Reading a minibinder's interface with a Breznakia thioredoxin family protein

The surface this binder covers is formed mainly by two helical stretches of the target and some neighboring loops, and it mixes hydrophobic side chains with charged and polar ones. The target is a thioredoxin family protein from Breznakia, possibly just one domain of it, and the binder is a 75-residue minibinder.

Target sequence: MKHCKWMLALLSLTFIITGCFNSRNSEKSMEIDAETVIEKTVNRETFLLLIVNDDCDPCEDLMSLIKVPLAKNQITLYRLNYADVSNDMADQLQLMLTSYSSWPALVYVKDGEVYSGSVYEYSLDPEGWETWLINQGLIPQN

Starting binder sequence: EEEEEEELEEVAAVFKAAAKKGGKRSLIRLFLKLFEKKIRKIRKQSRRNPHVNRKILKKELKRYLEALREALAAQ

Here is the predicted structure of the unmutated complex.
Amino acid sequence: MKHCKWMLALLSLTFIITGCFNSRNSEKSMEIDAETVIEKTVNRETFLLLIVNDDCDPCEDLMSLIKVPLAKNQITLYRLNYADVSNDMADQLQLMLTSYSSWPALVYVKDGEVYSGSVYEYSLDPEGWETWLINQGLIPQN
Amino acid sequence: EEEEEEELEEVAAVFKAAAKKGGKRSLIRLFLKLFEKKIRKIRKQSRRNPHVNRKILKKELKRYLEALREALAAQ
Repeated sequence: MKHCKWMLALLSLTFIITGCFNSRNSEKSMEIDAETVIEKTVNRETFLLLIVNDDCDPCEDLMSLIKVPLAKNQITLYRLNYADVSNDMADQLQLMLTSYSSWPALVYVKDGEVYSGSVYEYSLDPEGWETWLINQGLIPQN
Repeated sequence: EEEEEEELEEVAAVFKAAAKKGGKRSLIRLFLKLFEKKIRKIRKQSRRNPHVNRKILKKELKRYLEALREALAAQ
């Protein structure tokens, strides 16, 4: 089996090209701390915030559902883990943004404000994530 | 009320002075510190009515944010 070297060389070239292409174009989510969320809100920025917590299987479920649609539409997903937020900071975040009662939640901040209907709680309507993104104008309707 | 207007002017002056000395993040940290003190004061005044406290705090938050944003715009 002296010809196996040529087959391995071809496979190596294919892996290199595929690997490099995939890893550069798929990253559209960022971890963010509470101070940075407040800074963006004070600056009247428009951004999409995902609020999660530790040991949250539904958080992983929602992230896996929205990752590709958001990346395709060039929407950056900012992720805040509530386990990293002090009690004092949590009070200010909920006053500034909105009250939410479950994880995960999506909050669409528009010009530093959160309007009615700009909060999505996955546990209340797990199948509604795509319609909610469409209604916010974050992804196109089919 | 006149007392609320005086407090807002004092807060606005503090933010403007701090904006001359520091950057945006230091000003935001000052805002967080001052507003935490306001939360504690209002919770003491209202005592046992958390829904009233939340409404008052949202009103005061808008006033503090306006003052902060004006100071940031003046940089």

All structures and binding outcomes here are computed predictions, not measurements.

At the start, the binder's helix 2 runs past target residues E35, I38, E39, N43, D88, M89, D91, Q92, L95 and M96. Its helix 3 reaches the target's T41, V42, R44, Q94, L95 and M96. Each step makes substitutions in the working design, meaning the best binder so far, and is compared with it. Substituted positions always belong to the binder.

Step 1 changes E to S at position 36, in helix 2, where the glutamate lies against the target's D88, negative beside negative. How is binding expected to compare with the working design?

Result: likely comparable, so the working design stands. S36 hydrogen-bonds to the target's D88. Trading repulsion for a hydrogen bond sounds attractive, but this pairing seems to matter little.

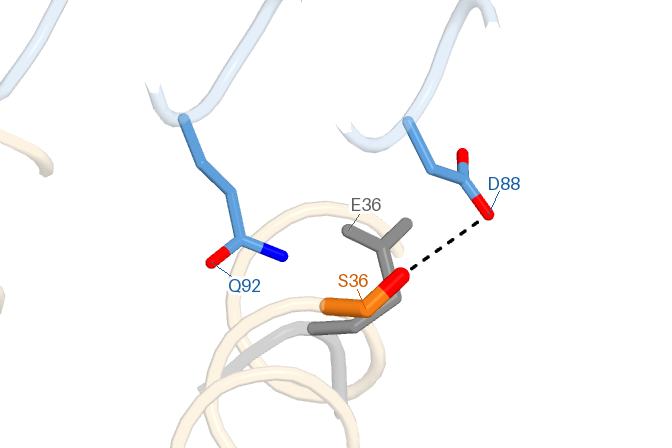
E to S at position 36 near target D88 and Q92, with the old side chain gray, the new one orange and target residues blue, as in all the close-ups. Each close-up shows one of several predicted models, with close polar atoms joined by dashes; only those that persist from model to model count as bonds in the text.

Step 2 changes L to F at position 65 and L to R at position 68, both in helix 3. L65 grazes the target's V42 and M96, while L68 rests on V42. If the working design acquires both, which way does predicted binding move?

Result: sharply downward, and the pair is dropped. The variant has no reliable modelled placement on the target. A bulky ring or a charge may be unwelcome beside the target's V42, but the two effects cannot be separated.

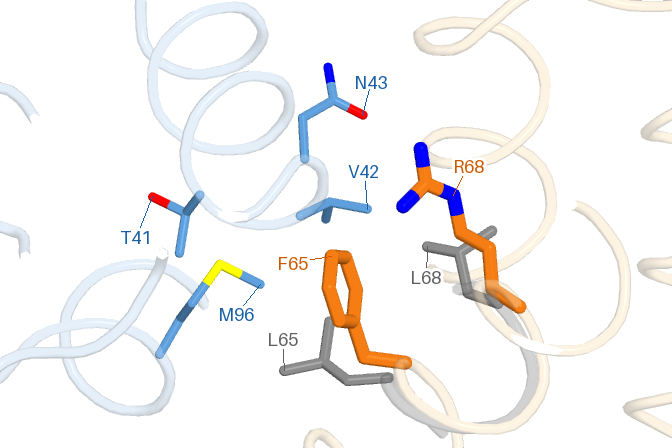
L to F at position 65 and L to R at position 68, laid onto the earlier design's pose, with target T41, V42, N43 and M96.

Step 3 changes F to W at position 31, where the phenylalanine of helix 2 sits against the target's M96. Does this version have better predicted binding?

Result: no, it declines steeply, and F31 stays. W31 still meets M96, while the binder's K24 loses the target's N43. Those contacts hardly explain so large a drop; perhaps the broad double ring disturbs how the helix seats.

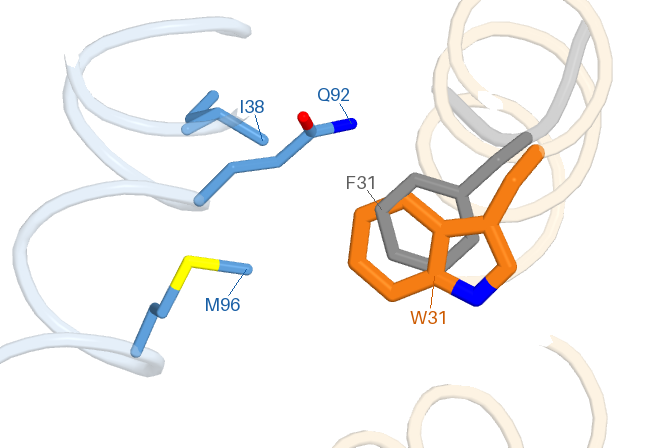
F to W at position 31, with target I38, Q92 and M96.

Step 4 changes F to M at position 35 and L to A at position 61. F35, in helix 2, only brushes the target's Q92 and L95; L61, in helix 3, presses on L95 and M96. Should we expect the pair to hurt or help binding?

Result: it helps in the prediction, and this becomes the working design. M35 just brushes Q92, and A61 keeps L95. The binder's K58 now reaches the target's L95, L65 settles on V42, and E66 forms a salt bridge with R44, although R54 loses its hydrogen bond to the Q94 backbone. Smaller side chains may let helix 3 sit closer, though neither substitution can be credited alone.

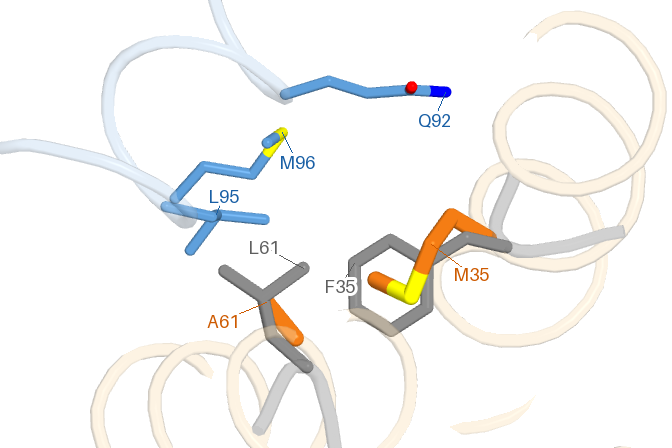
F to M at position 35 and L to A at position 61, with target Q92, L95 and M96.

Step 5 changes L to S at position 65 and R to I at position 69. L65 now covers the target's V42 and M96. R69, also in helix 3, hydrogen-bonds to the target backbone at T41, V42 and G112, forms a salt bridge with E113, and lies against V42 and the like-charged R44. What is the predicted consequence for target engagement?

Result: probably much weaker engagement, so neither is kept. No dependable bound arrangement emerges. Isoleucine cannot supply arginine's hydrogen bonds and serine offers little hydrophobic surface, so either or both could be responsible.

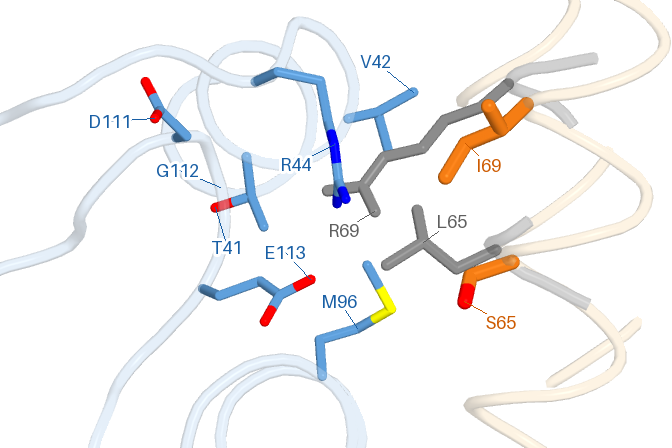
L to S at position 65 and R to I at position 69, with target T41, V42, R44, M96, D111, G112 and E113.

Step 6 changes E to K at position 36, reversing the charge that sits close to the target's acidic D88. True or false: this costs the binder some predicted binding?

Result: false; it is retained at about the same level, and the working design is unchanged. K36 lies against D88 and makes a salt bridge with it. Glutamate, serine and lysine all fare alike, perhaps because surrounding water weakens charge effects here.

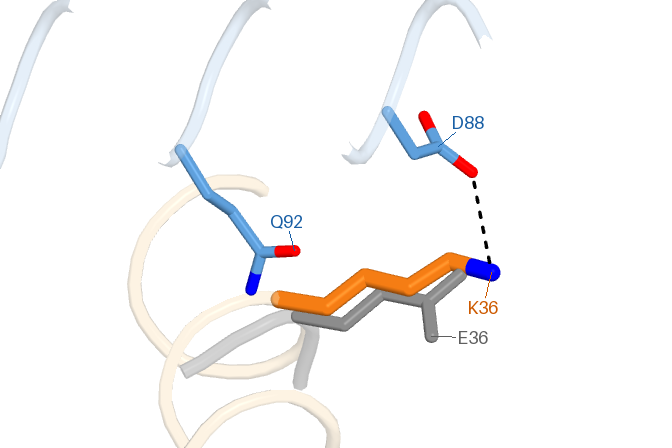
E to K at position 36, with target D88 and Q92.

Step 7 changes R to M at position 25 and L to I at position 57. R25, in helix 2, makes salt bridges with the target's E35 and E39, and L57, in helix 3, leans on L95. What binding outcome should we expect relative to the working design?

Result: likely much impaired, and the pair is set aside. M25 touches both glutamates without pairing with their charges. I57 still meets the target's L95, but the binder's I39 and A61 lose it, and R69 no longer rests on V42. The lost charge, isoleucine's branched shape, or both may unsettle the fit.

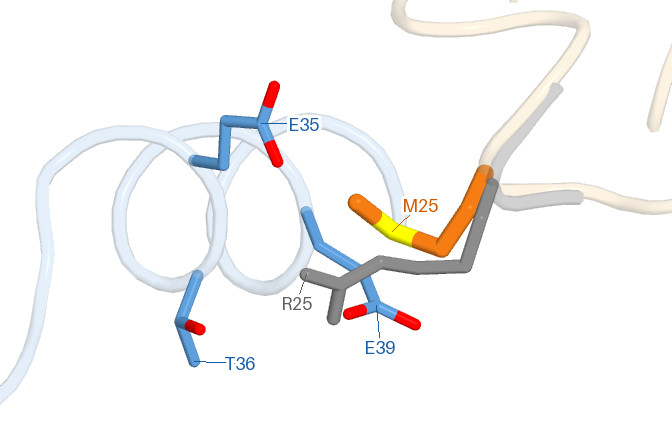
R to M at position 25, with target E35, T36 and E39.

Step 8 changes R to H at position 29, where the arginine of helix 2 lies along the target's E35 in a salt bridge. With histidine there, which direction does modelled binding take?

Result: probably neither; it stays flat, and R29 remains. H29 touches E35 and hydrogen-bonds to it, which suggests that a full positive charge is optional here.

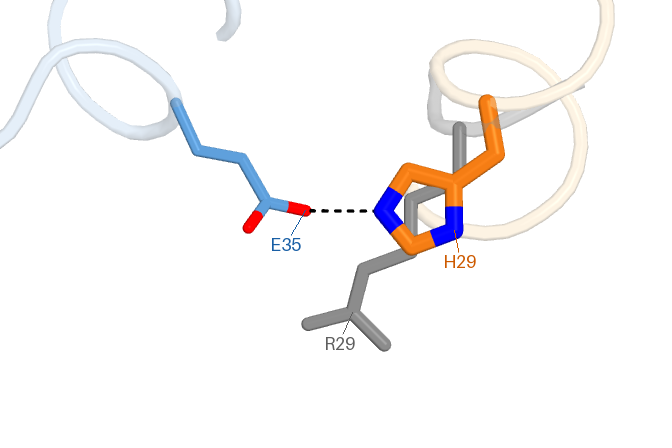
R to H at position 29, with target E35.

Step 9 changes I to L at position 28 and A to P at position 61. I28, in helix 2, contacts the target's E39, and A61 contacts L95. Is this version predicted to bind better than the working design?

Result: no, far worse, and it is discarded. Both new residues keep those partners and the binder's E36 comes against the target's D88, but K24 loses N43, K58 loses L95, and R69 stops resting on V42. Proline lacks the backbone hydrogen that a helix needs, making it the natural suspect, although it is not tested alone.

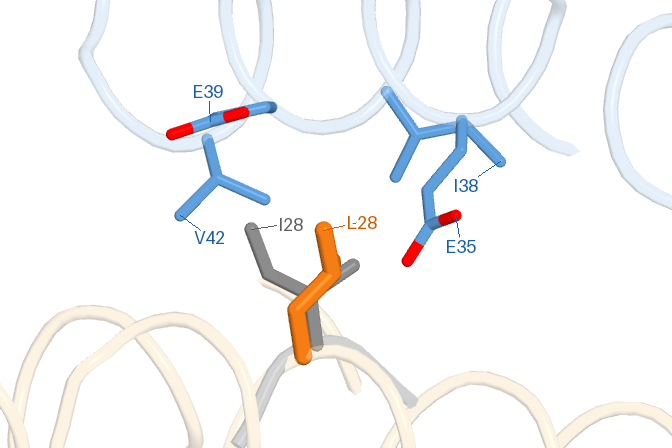
I to L at position 28, with target E35, I38, E39 and V42.

Step 10 changes R to D at position 69 alone. This is the arginine that bonds to the target backbone at T41, V42 and G112 and pairs with E113. In the prediction, does the substitution hurt or help?

Result: it hurts badly, and R69 stays. The model cannot place this variant with confidence. Aspartate is short, cannot donate those hydrogen bonds, and would repel the target's E113; the nearby positive R44 apparently offers no rescue. This single substitution points to R69 as an anchor.

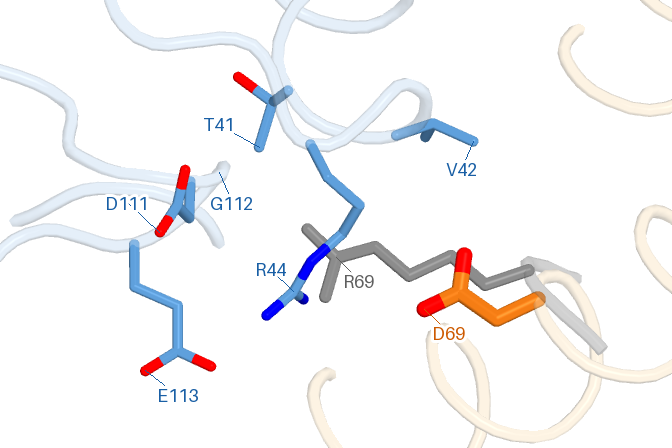
R to D at position 69, with target T41, V42, R44, D111, G112 and E113.

Step 11 changes I to L at position 39, a helix 2 residue nestled against the target's L95. What should this do to predicted engagement?

Result: probably little, so I39 is retained. L39 only skims L95. Elsewhere the binder's R25 gains a hydrogen bond to the target's T36 and M35 settles on Q92, while K24 loses N43. These small shifts may offset each other.

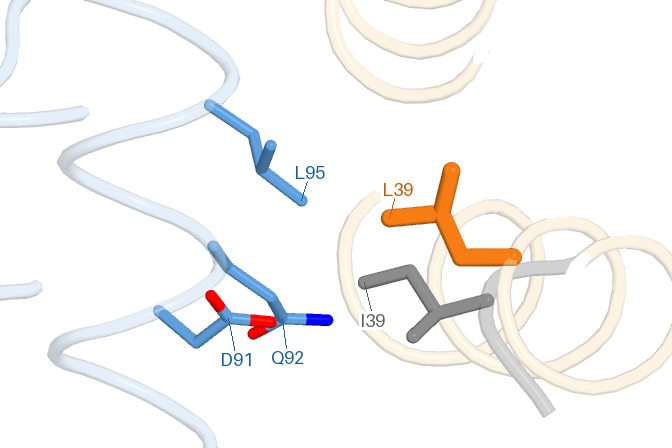
I to L at position 39, with target D91, Q92 and L95.

Step 12 changes L to R at position 32 and R to Q at position 54. L32, in helix 2, lies on the target's I38, M89 and Q92, with a backbone hydrogen bond to Q92. R54, in helix 3, now pairs with D91 and touches L95. True or false: the pair sacrifices predicted binding?

Result: false; it holds about level, and the working design stands. R32 keeps I38, M89 and the hydrogen bond, and takes over the salt bridge with the target's E35 from the binder's R29. Q54 only grazes the target's Q94, L95 and S99. Arginine's long hydrocarbon stem plausibly stands in for leucine.

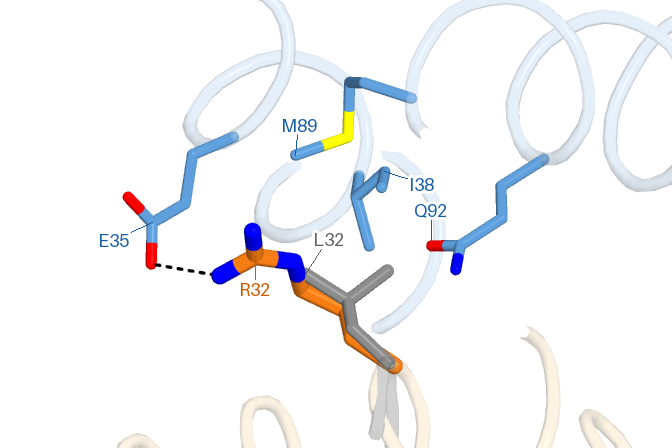
L to R at position 32, with target E35, I38, M89 and Q92.

Step 13 changes L to R at position 32 by itself, again replacing the leucine on the target's I38, M89 and Q92. How is binding expected to compare?

Result: likely comparable, and L32 stays. R32 again covers I38 and M89 and pairs with E35 as the binder's R29 lets go, so one salt bridge seems merely to replace another. The similar outcome in step 12 suggests that R54 contributes little in this setting.

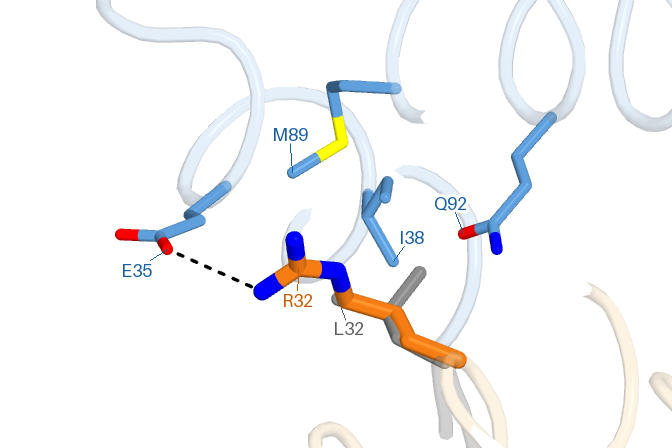
L to R at position 32 on its own, with target E35, I38, M89 and Q92.

Step 14 changes F to Y at position 31, adding a hydroxyl to the ring that sits on the target's M96. If the working design acquires it, where does predicted binding go?

Result: upward, most likely, and Y31 joins the working design. The ring keeps M96, and the binder's I28 gains the target's V42, while R29 loses its salt bridge with E35 and R69 no longer rests on V42. No hydrogen bond from the hydroxyl to the target appears, so the cause is uncertain. Tyrosine may seat the helix slightly differently while avoiding tryptophan's width.

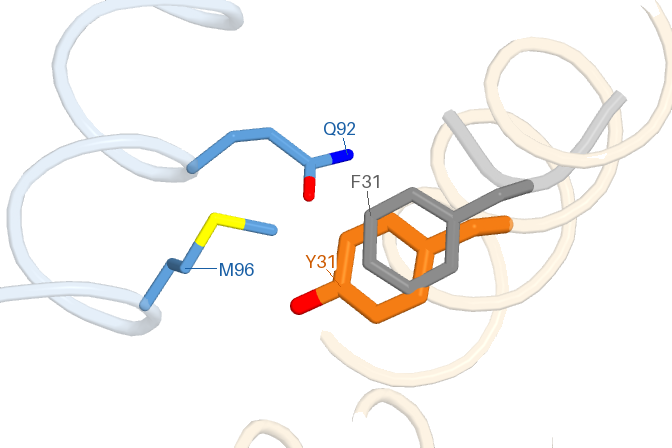
F to Y at position 31, with target Q92 and M96.

Step 15 changes E to K at position 36 and R to K at position 43, both in helix 2. E36 is near the target's like-charged D88, and R43 forms a salt bridge with D91. Is predicted binding improved?

Result: no, it is on a par, and neither is adopted. K36 pairs with D88, K43 has no lasting target contact, and the binder's I28 picks up the target's I38. The gained and lost salt bridges may cancel, or both may be minor.

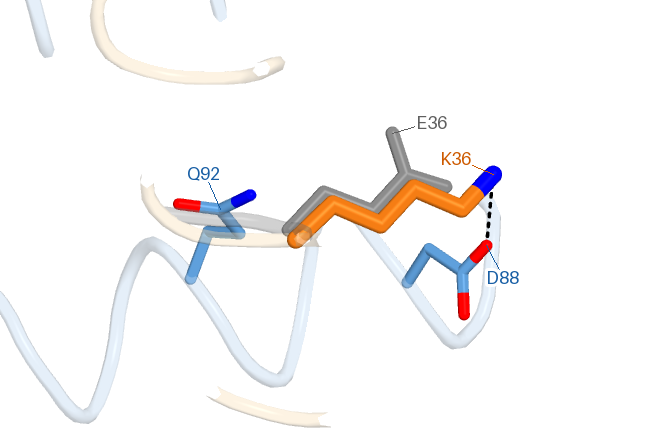
E to K at position 36, with target D88 and Q92.

Step 16 changes L to R at position 32, now with Y31 next door. The leucine still lies on the target's I38, M89 and Q92. Do we expect this to hurt or help binding?

Result: neither, by the prediction, so L32 remains. R32 keeps I38, M89 and the backbone hydrogen bond to Q92, this time without a salt bridge to E35. That supports the idea that its stem matters more than its charge.

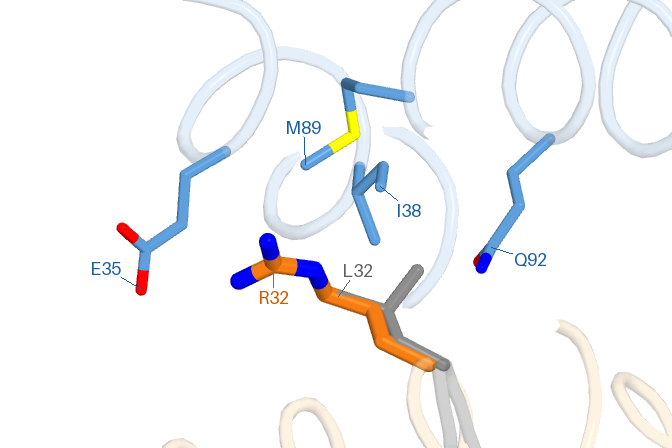
L to R at position 32, with target E35, I38, M89 and Q92.

Step 17 changes L to A at position 32 and R to Q at position 54. L32 spans the target's I38, M89 and Q92, and R54 here hydrogen-bonds to Q94. What follows for predicted engagement?

Result: probably weaker engagement, and the pair is dropped. A32 reaches only Q92, and Q54 scarcely meets L95. The binder's I28 shifts from the target's V42 to I38, and R43 loses D91, although R25 gains T36 and R29 regains E35. Since Q54 is tolerated in step 12, the short alanine is the likelier cause, but it is not isolated.

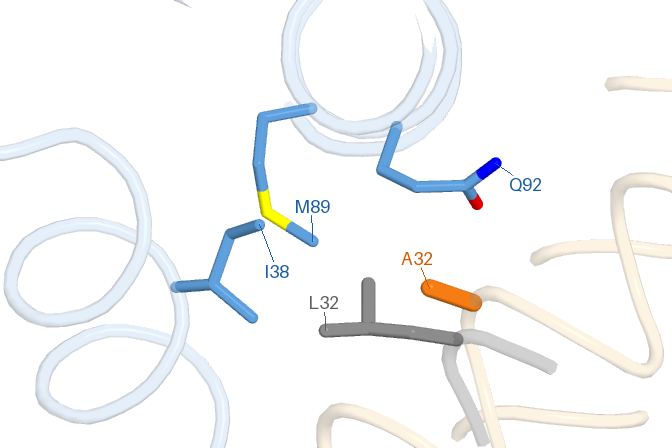
L to A at position 32, with target I38, M89 and Q92.

Step 18 changes L to T at position 65, where the leucine covers the target's V42 and M96. True or false: this gives up predicted binding?

Result: false; it is roughly retained, and L65 stays. T65 only brushes M96, while the binder's I28 moves from the target's V42 to I38 and R29 pairs with E35 again. A smaller residue is apparently tolerable here, hinting that the loss of R69 weighs more in step 5.

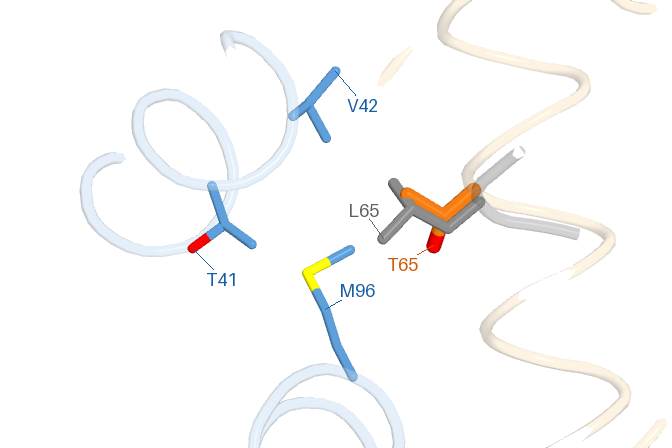
L to T at position 65, with target T41, V42 and M96.

The best design overall carries F to M at position 35, L to A at position 61 and F to Y at position 31. It is predicted to bind far better than the starting design, with a confidently modelled interface.

Final binder sequence: EEEEEEELEEVAAVFKAAAKKGGKRSLIRLYLKLMEKKIRKIRKQSRRNPHVNRKILKKEAKRYLEALREALAAQ

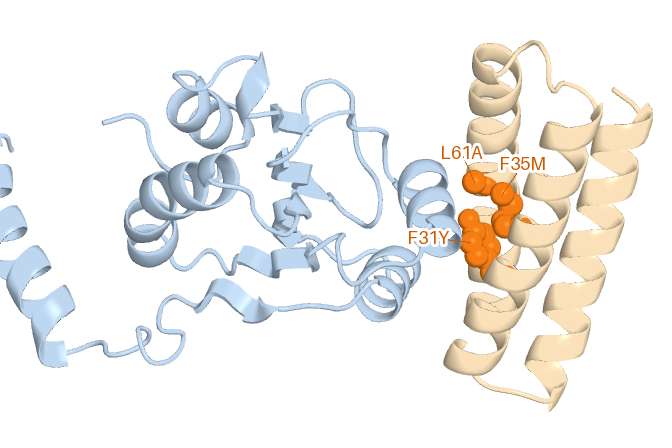
The whole final complex, with the target pale blue, the binder pale orange and the side chains that differ from the start as orange spheres.

So what does this target want from a binder? The predictions favor well-fitted cover of its hydrophobic I38, V42, M89, L95 and M96. On the binder, that means tyrosine at position 31 against M96, and a side chain with enough hydrocarbon reach at 32, leucine or arginine, for I38 and M89. The binder's I39, L57, K58 and A61 surround the target's L95, while I28, L65 and L68 meet V42. The smaller M35 and A61 are favored as a pair.

Among polar contacts, the predictions most clearly favor arginine at binder position 69, donating hydrogen bonds to the target backbone and pairing with E113. Positions 29, 36, 43 and 54 look more forgiving, and adding a salt bridge to the target's D88 brings no evident gain. The substitutions to avoid on this evidence are tryptophan at 31 and aspartate at 69. Proline at 61, alanine at 32, isoleucine at 69, arginine at 68 and methionine at 25 also call for caution, though each fares poorly only in a pair and may share the blame with its partner.